Client: The site is greasy and polar at once: helices offer aromatic and aliphatic side chains, while loops and a strand place polar groups and positive charges among them. A binder has to cover the first without stranding the second. The target is a type I restriction modification DNA specificity domain-containing protein from Bacteroidota, and the binder is a nanobody. Both are numbered sequentially along the chains shown.

Target sequence: MNLNRKIKLKDIADVFSGIYERTDPAGNILYLQTKDCSNSIATKYASRVFPTPKAQKNLLQNNDILFACKGTNYLCLTYKQEEDAVASTSFFVIRVKSDKVLPEYLCWFLRQPATKNYFKTFQTGSATPLIRKQNVEELEINIPELHTQTLIVKIDELSQREKHLQETIIKRKELIIKQLLMNKTI

Starting nanobody: QVQLQESGGGLVQAGGSLRLSCAASGRTSSIYATGWFRQAPGTEREFVAAILVSSGIAYYADSVKGRFTISIDKAKNTVYLQMNSLKPEDTAVYYCAALVSLGLDTYQSYWGQGTQVTVSS

Computed backbone of the complex, before any changes:
Amino acid sequence: MNLNRKIKLKDIADVFSGIYERTDPAGNILYLQTKDCSNSIATKYASRVFPTPKAQKNLLQNNDILFACKGTNYLCLTYKQEEDAVASTSFFVIRVKSDKVLPEYLCWFLRQPATKNYFKTFQTGSATPLIRKQNVEELEINIPELHTQTLIVKIDELSQREKHLQETIIKRKELIIKQLLMNKTI
Amino acid sequence: QVQLQESGGGLVQAGGSLRLSCAASGRTSSIYATGWFRQAPGTEREFVAAILVSSGIAYYADSVKGRFTISIDKAKNTVYLQMNSLKPEDTAVYYCAALVSLGLDTYQSYWGQGTQVTVSS
Repeated sequence: MNLNRKIKLKDIADVFSGIYERTDPAGNILYLQTKDCSNSIATKYASRVFPTPKAQKNLLQNNDILFACKGTNYLCLTYKQEEDAVASTSFFVIRVKSDKVLPEYLCWFLRQPATKNYFKTFQTGSATPLIRKQNVEELEINIPELHTQTLIVKIDELSQREKHLQETIIKRKELIIKQLLMNKTI
Repeated sequence: QVQLQESGGGLVQAGGSLRLSCAASGRTSSIYATGWFRQAPGTEREFVAAILVSSGIAYYADSVKGRFTISIDKAKNTVYLQMNSLKPEDTAVYYCAALVSLGLDTYQSYWGQGTQVTVSS
């Protein structure tokens, strides 16, 4: 059996564009924008929308991938459903439809340098580069067996957790040094 | 083209220790990471620990941190899992896995046949 098959993203997932909706703090559906996303999705200050038919039709599902590749930010995160939400036009929403692909693996693959370079090819030679849904759908993906996907995802998760801790330690050391230098000027 | 053989499992009382070994053979130079997973009856296989071959950096599941230590002997192509302060909930078949880089962000995993660990109360 070929354990590392190349297939197109559209063969294992549905791709949707994010939507535009008028925001209103009285709304009960989260409106997720790139400002709400970094290493994770932060909902505390997210905008809200009313439950219009368009918003209800486009509700995010658990394990949907929020993929921003159209602007200056390149982001790929899995959505873990806590309350109703929709994605803004800054995102493609990628919904895995195959039981042979883990959403977390696909998100990891989308963050790899080769994938970033693939999307950069649509940004050259134009003053207003346009990445279209079809460009996402036609991306070729390496799909190893599920156990391999699980191992990759777990190692990546733990590596990212350690990197974050190391960055926190560096920031604290820099603050301590700054405080020491300020005390010496007094 | 990597073969993994686990050993060192057995029966032990709670609070006791065991040391598992995972010997790799074949094309071992392309192994990126080696790790341990475990599976209790009626559960899904869960991550225990992993080590990156080149750097020696180790990762642990939260449930085993401070009790288990993974290490590597590169000369013998063998990875060890030292399990201390064992609990009945550590009872499982323990599987060794190697993640092999094929280049171009492509990977393949290889798995051993497993070794039984049983912790009695």

Consultant: Every structure and binding effect discussed here is computed, not measured. In the starting model, the binder's CDR3 does most of the work. L99 and Y107 cover nonpolar parts of the target's helices around W108, L151 and I152, T106 bonds to N142 on a strand, and S109 bonds to T148. Framework residues F37, F47 and W111 add contacts at L151, K154, L158 and H147.

Client: Step 1 pairs D105L with Q108D, both in CDR3. D105 lies against the target's Q112, and Q108 against its L3. Would the D105L, Q108D variant outcompete the baseline for the target?

Consultant: Yes, plausibly it would; the prediction is better, and this becomes the baseline. L105 now reaches the target's F109 as well as Q112, and its backbone hydrogen-bonds to N142. D108 stays against L3. A nonpolar side chain probably suits the ground beside F109 better than a charged one, though the pair is not separated.

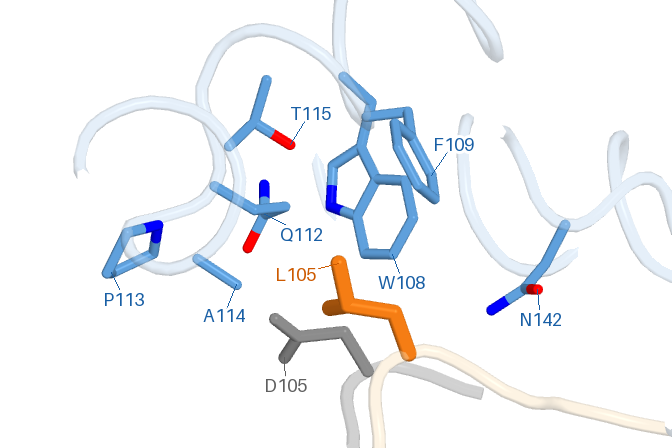
D105L, with the old side chain in gray, the new one in orange and target residues including F109, Q112 and N142 in blue. Here and below, any dashes link polar atoms that lie close in one sampled model; only those that persist from model to model count as bonds in the text.

Client: Step 2 combines L102M and Y107D in CDR3. L102 sits on the target's L3, and Y107 covers W108 and I152. What's the binding outcome of L102M with Y107D?

Consultant: A large reduction, by prediction, so the baseline stands. The model finds no placement it can trust, so the new contacts can't be read. Y107D swaps an aromatic ring for a negative charge facing nonpolar residues, a likely problem, but L102M changes alongside it.

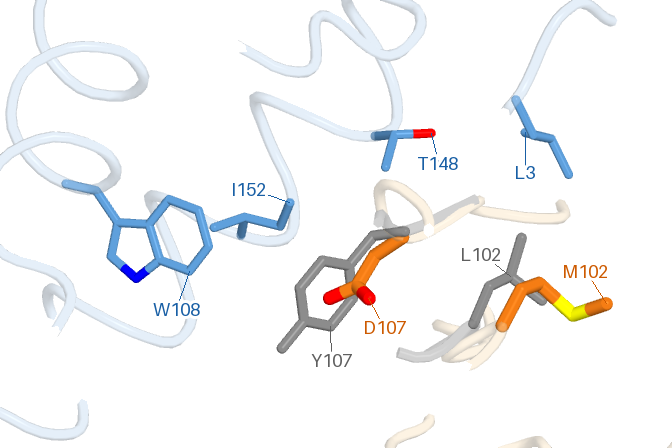
Y107D and L102M laid onto the earlier design's pose, near target residues L3, W108 and I152.

Client: Step 3 is S109Q, late in CDR3. S109 rests on the target's T148 and hydrogen-bonds to it through both backbone and side chain. Would you expect S109Q to destabilise the binder–target complex?

Consultant: Yes, the complex is likely destabilised, and heavily; the baseline is kept. No reliable pose emerges to show what Q109 touches. Glutamine is polar too, so size is the likelier difficulty: serine is small, and its spot against T148 may be tight.

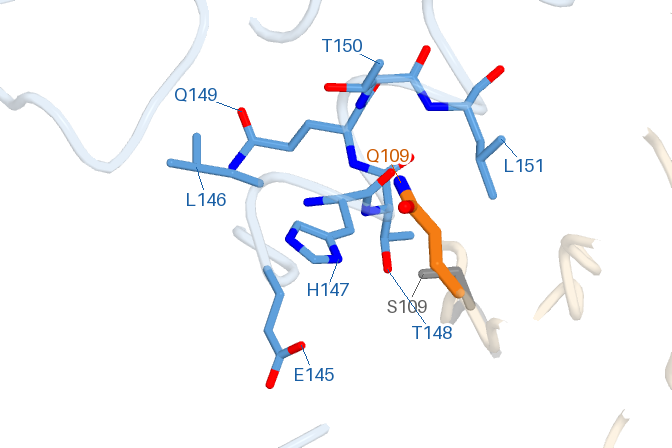
S109Q laid onto the earlier design's pose, near target residues H147, T148 and L151.

Client: Step 4 joins A98V and L105P. A98 only grazes the target's L151, while L105 covers F109 and Q112 and bonds to N142 through its backbone. Should I expect A98V with L105P to leave binding to the target intact, or change it?

Consultant: Leave it intact, roughly: the prediction is level with the baseline, which is not replaced. V98 still only grazes L151. P105 keeps F109 and Q112 and adds W108, but the backbone bonds from positions 104 and 105 to N142 both go. The extra nonpolar contact may offset those lost bonds.

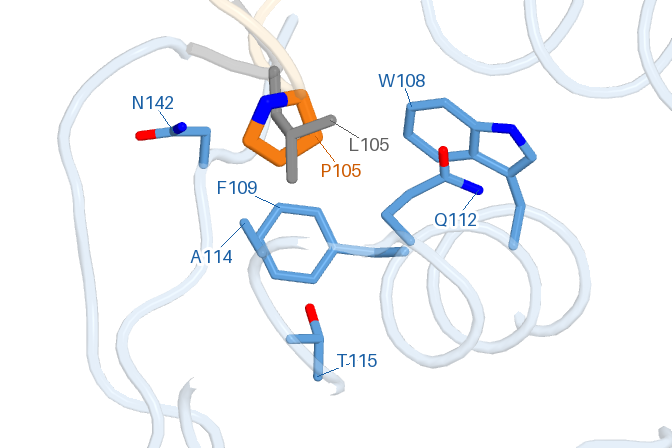
L105P among target residues W108, F109, Q112 and N142.

Client: Step 5 returns to S109, still bonded to the target's T148, with S109Y. Is S109Y expected to increase the affinity of the binder for the target?

Consultant: No; a large decrease is expected, and the baseline holds. Again the modelled pose is too uncertain to give contacts. Tyrosine can also hydrogen-bond, but it is far bulkier than serine, which fits the idea of limited room here.

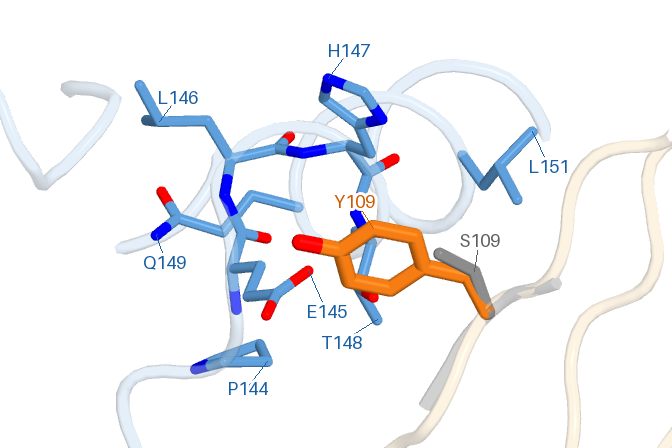
S109Y laid onto the earlier design's pose, near target residues H147, T148 and L151.

Client: Step 6 is D108P. D108, in CDR3, lies against the target's L3. Should I prioritize D108P when choosing which binders to make?

Consultant: No, deprioritize it; predicted binding falls steeply, and D108 stays in the baseline. There is no dependable pose, so the contacts don't explain the drop. Proline is rigid as well as uncharged, and that stiffness may not suit the loop.

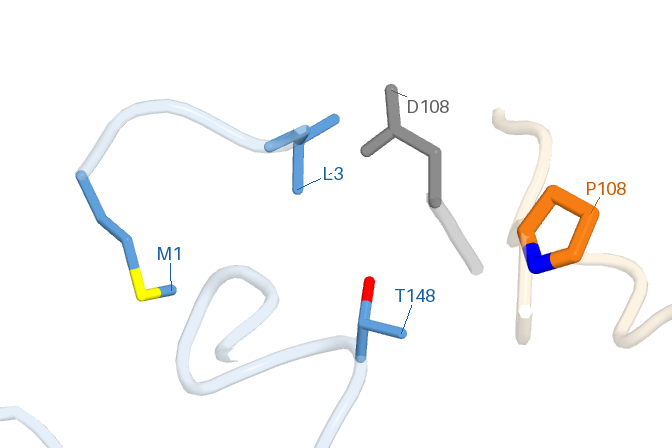
D108P near target residues M1, L3 and T148.

Client: Step 7 brings L104F and L105A together. L104 offers a backbone hydrogen bond to the target's N142; L105 makes the same kind of bond and covers F109 and Q112. Would the L104F, L105A variant outcompete the baseline for the target?

Consultant: No, plausibly it would lose, so the baseline remains. F104 finds no lasting contact, and A105 merely skims W108, F109 and N142. The binder's R45 does settle against the target's H147. Alanine is probably too small to cover what leucine covers, though L104F may contribute to the loss.

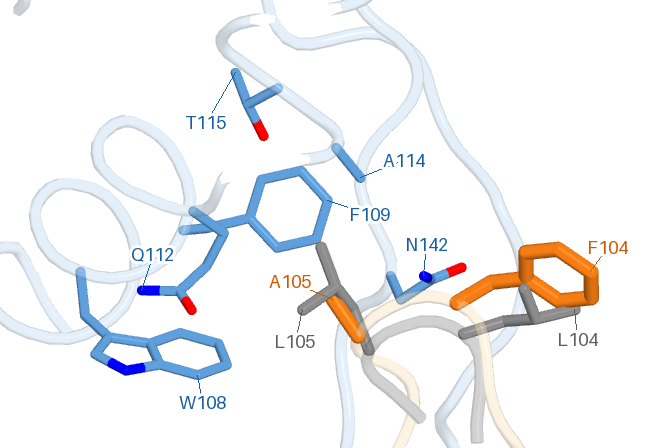
L105A and L104F near target residues W108, F109, Q112 and N142.

Client: Step 8 is L104H with S109N. L104 gives its backbone bond to the target's N142, and S109 holds T148. What's the binding outcome of L104H with S109N?

Consultant: A large predicted reduction; the baseline is unchanged. The model can't place this variant with confidence, so its contacts stay unknown. Asparagine is polar but larger than serine, and histidine is more polar than leucine. Either could hurt, and this step can't tell them apart.

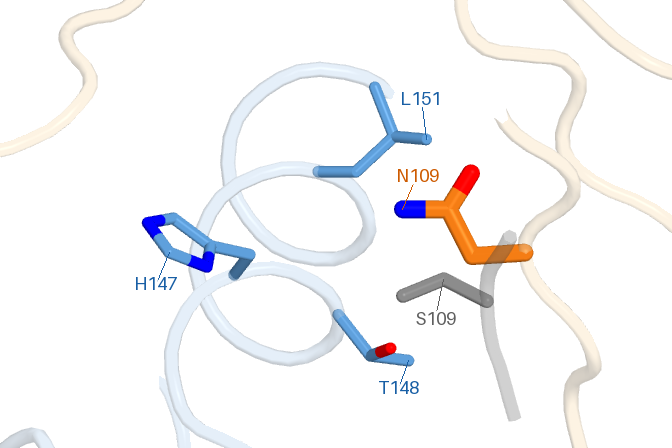
S109N near target residues H147, T148 and L151.

Client: Step 9 moves to CDR2 with L52I. L52 makes only slight contact with the target's I155. Would you expect L52I to destabilise the binder–target complex?

Consultant: No, the complex is likely stabilised, and L52I joins the baseline. I52 touches I155 as lightly as before. Elsewhere, T106 gains contact with the target's N4, while L99 loses L151 but keeps I152. Isoleucine is as nonpolar as leucine and equal in size, so these contacts don't really explain the gain.

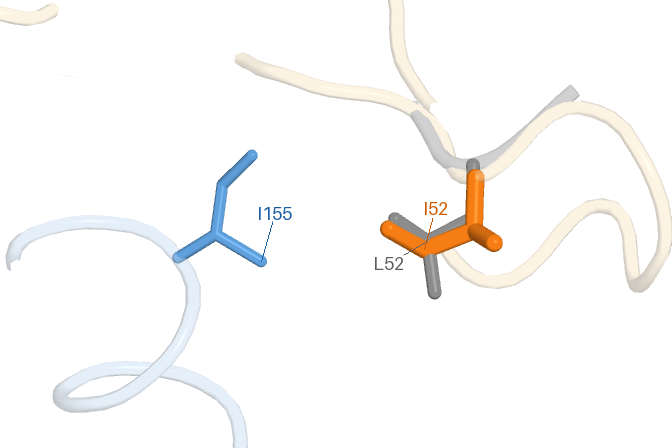
L52I beside the target's I155.

Client: Step 10 pairs L105Y with Y107P. L105 covers the target's F109 and Q112 and bonds to N142; Y107 covers W108 and I152 and bonds to N4, both bonds coming from the backbone. Should I expect L105Y with Y107P to leave binding to the target intact, or change it?

Consultant: Change it, much for the worse, by prediction; the baseline carries on. Y105 touches Q112 and A114, P107 keeps only W108, and the whole binder shifts. New contacts at I155, T150 and H147 come as D62 loses its salt bridge to the target's R161. Losing the aromatic ring at 107 is a likely cost, but the two mutations aren't separated.

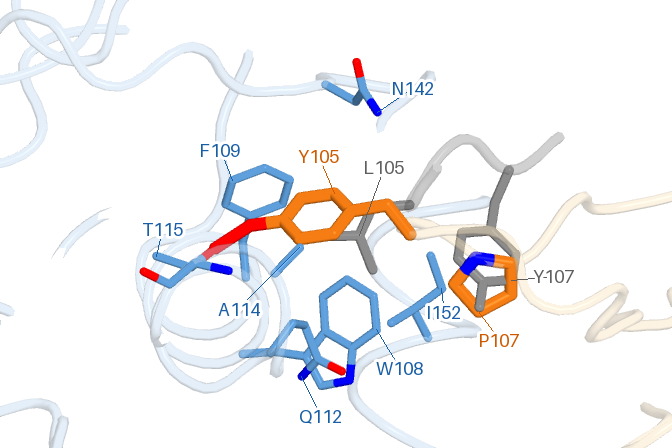
L105Y and Y107P near target residues W108, F109, Q112, N142 and I152.

Client: Step 11 is S101Q with T106I, both in CDR3. S101 has no steady contact with the target, while T106 lies against N4 and hydrogen-bonds to N142. Is S101Q with T106I expected to increase the affinity of the binder for the target?

Consultant: Yes, an increase is expected, and the pair enters the baseline. Q101 still touches nothing steadily. I106 gives up the hydrogen bond but lies against both N4 and N142, and L105 now also reaches the target's W108. L104 loses its backbone bond to N142. Added nonpolar contact may outweigh the lost bonds, though neither mutation is tested alone.

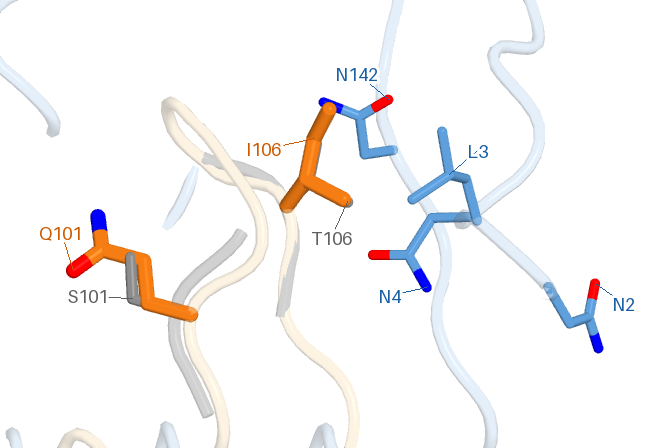
T106I and S101Q near target residues L3, N4 and N142.

Client: Step 12 is L105R. L105 now covers the target's W108, F109 and Q112, with a backbone bond to N142. Should I prioritize L105R when choosing which binders to make?

Consultant: No, deprioritize it; predicted binding falls, and L105 stays in the baseline. R105 keeps those three neighbours, adds A114 and hydrogen-bonds to T115, but the bond to N142 goes. The binder's A97 and W111 also lose the target's L151. A positive charge is probably a poor match for the nonpolar W108 and F109, even with more neighbours.

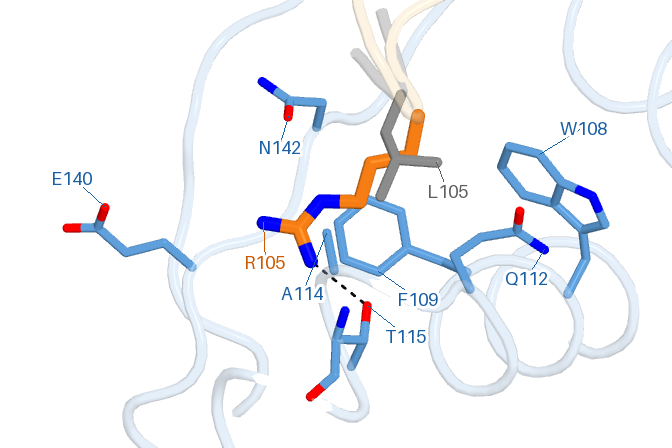
L105R among target residues W108, F109, Q112, T115 and N142.

Client: Step 13 is L99S, early in CDR3. L99 sits on the target's I152. Would the L99S variant outcompete the baseline for the target?

Consultant: No, plausibly it would lose by a wide margin, so the baseline stays. No firm pose is left to read. Serine is smaller and polar, so it likely fails to replace leucine's nonpolar cover over I152.

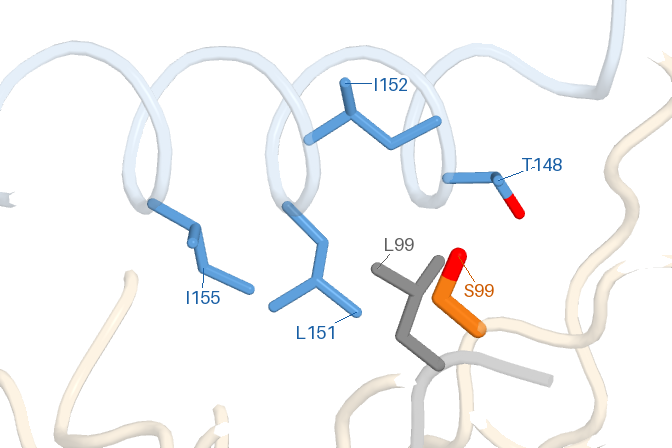
L99S near target residues L151, I152 and I155.

Client: Step 14 is Y59T in CDR2. Y59 lies against the target's L158 and S159. What's the binding outcome of Y59T?

Consultant: A reduction, by prediction; Y59 is retained. T59 still reaches L158, and K154 too, but the binder's F47 loses L158, A97 loses L151, and D62 loses its salt bridge to R161. F37 and A33 pick up contacts at H147, T150 and I155. Threonine is much smaller than tyrosine and has no ring, so it probably anchors this edge less well.

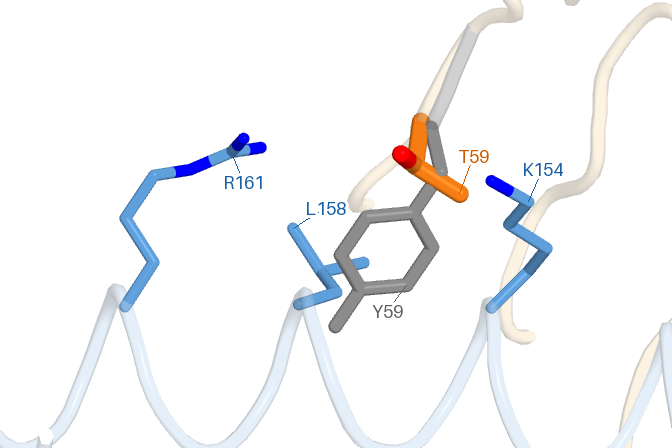
Y59T, with the old binder laid onto the new pose, near target residues K154, L158 and R161.

Client: Step 15 is L104P with D108Q. L104 now rests on the target's A114, and D108 lightly touches N2 and T148. Would you expect L104P with D108Q to destabilise the binder–target complex?

Consultant: Yes, the complex is likely destabilised, and the baseline keeps its place. P104 leaves A114 and just grazes N142, while Q108 sits more fully against N2. A97 and W111 both lose the target's L151. Less nonpolar cover may explain the drop, but blame can't be split between the two mutations.

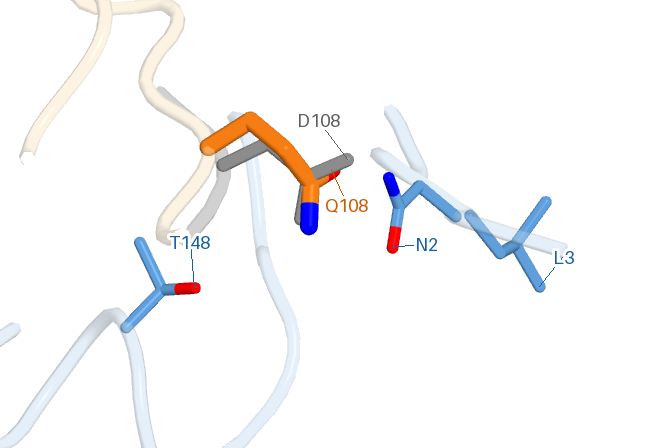
D108Q near target residues N2, L3 and T148.

Client: Step 16 is S109W, again replacing the serine bonded to the target's T148. Should I expect S109W to leave binding to the target intact, or change it?

Consultant: Change it, strongly for the worse, by prediction; S109 is kept. The model again offers no pose worth reading. Tryptophan is the largest side chain of all, so crowding is the plain inference.

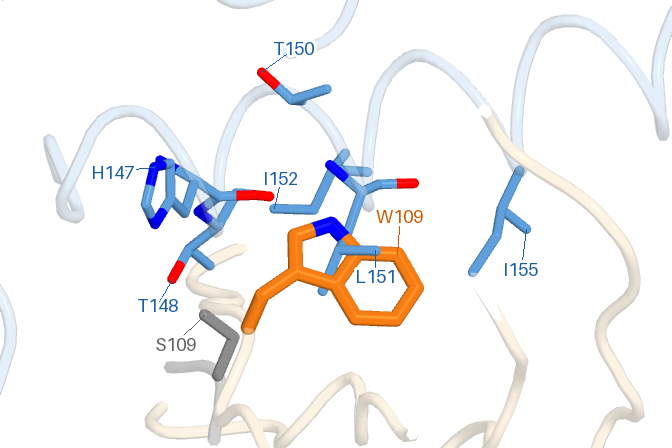
S109W laid onto the earlier design's pose, near target residues H147, T148 and L151.

Client: Step 17 is Y107T with D108N. Y107 covers the target's W108 and I152 with a backbone bond to N4; D108 only brushes N2 and T148. Is Y107T with D108N expected to increase the affinity of the binder for the target?

Consultant: No; a large decrease is expected, and the baseline is untouched. T107 barely meets N142, N108 holds nothing steadily, and the binder shifts. L105 loses W108 and F109, and A97 loses L151, against one gain, R45 on H147. Threonine lacks the ring that covers W108 and I152, a likely cause, though D108N changes too.

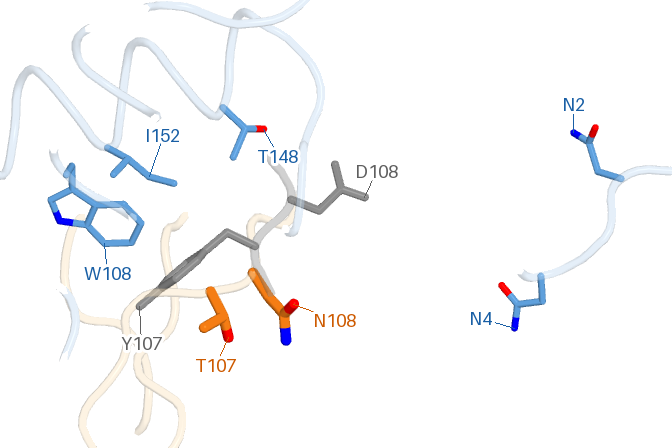
Y107T and D108N near target residues N4, W108, T148 and I152.

Client: Step 18 is L99R with Y107L. L99 sits on the target's I152, which Y107 shares along with W108. Should I prioritize L99R with Y107L when choosing which binders to make?

Consultant: No, deprioritize it; predicted binding falls sharply, and the baseline stays as it is. No contacts can be read with confidence. A positive charge replaces a nonpolar side chain at 99, and leucine at 107 is nonpolar but not aromatic. Either may matter.

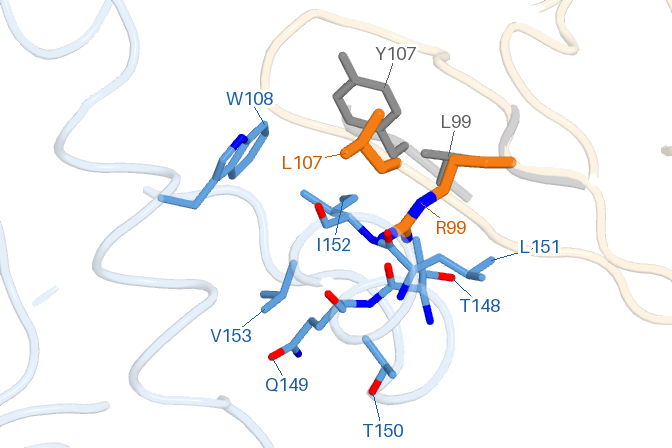
Y107L and L99R laid onto the earlier design's pose, near target residues W108, L151 and I152.

Client: Which design does that leave on top?

Consultant: The baseline from step 11. It carries L52I, S101Q, D105L, T106I and Q108D, and is predicted to bind far better than the starting nanobody. Whether it binds in reality is unknown.

Final design: QVQLQESGGGLVQAGGSLRLSCAASGRTSSIYATGWFRQAPGTEREFVAAIIVSSGIAYYADSVKGRFTISIDKAKNTVYLQMNSLKPEDTAVYYCAALVQLGLLIYDSYWGQGTQVTVSS

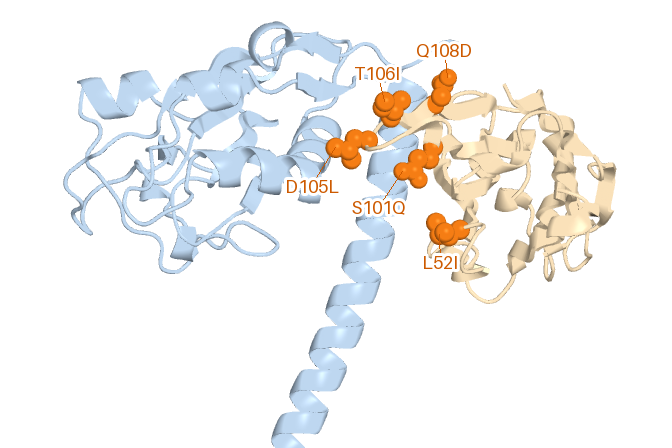
The whole final complex, with the target in pale blue, the binder in pale orange and the side chains that differ from the start as orange spheres.

Client: So what does this target want from a binder?

Consultant: The predictions favor nonpolar cover over the helices, with a few polar contacts kept exactly where they are. Position 109 wants a small serine against the target's T148: glutamine, tyrosine and tryptophan each fail alone, and asparagine fails alongside L104H. Position 99 wants a nonpolar side chain over I152, since serine alone is costly.

Position 107 appears to want tyrosine over W108 and I152. Aspartate, proline, threonine and leucine all do much worse, but always with a second mutation present. Position 105 favors leucine beside W108 and F109. Arginine alone is worse, proline comes out level alongside A98V, and alanine and tyrosine lose in combinations.

At 106, isoleucine against N4 and N142 looks favorable, though it arrives with S101Q. At 108, aspartate is the safer choice: proline alone is harmful, while glutamine and asparagine are tested only in losing pairs. Leucine at 104 is likewise best left alone, on paired evidence only.

In CDR2, keep tyrosine at 59, near L158 and S159, and isoleucine at 52, even though its benefit isn't explained by contacts. Around these, F37, F47 and W111 supply framework cover, and D62 pairs with the target's R161. K65 places a like charge near that same R161, a possible weakness that no step tests. Above all, the predictions advise against bulk at 109, and against polar or charged replacements where the binder meets the target's nonpolar helix faces.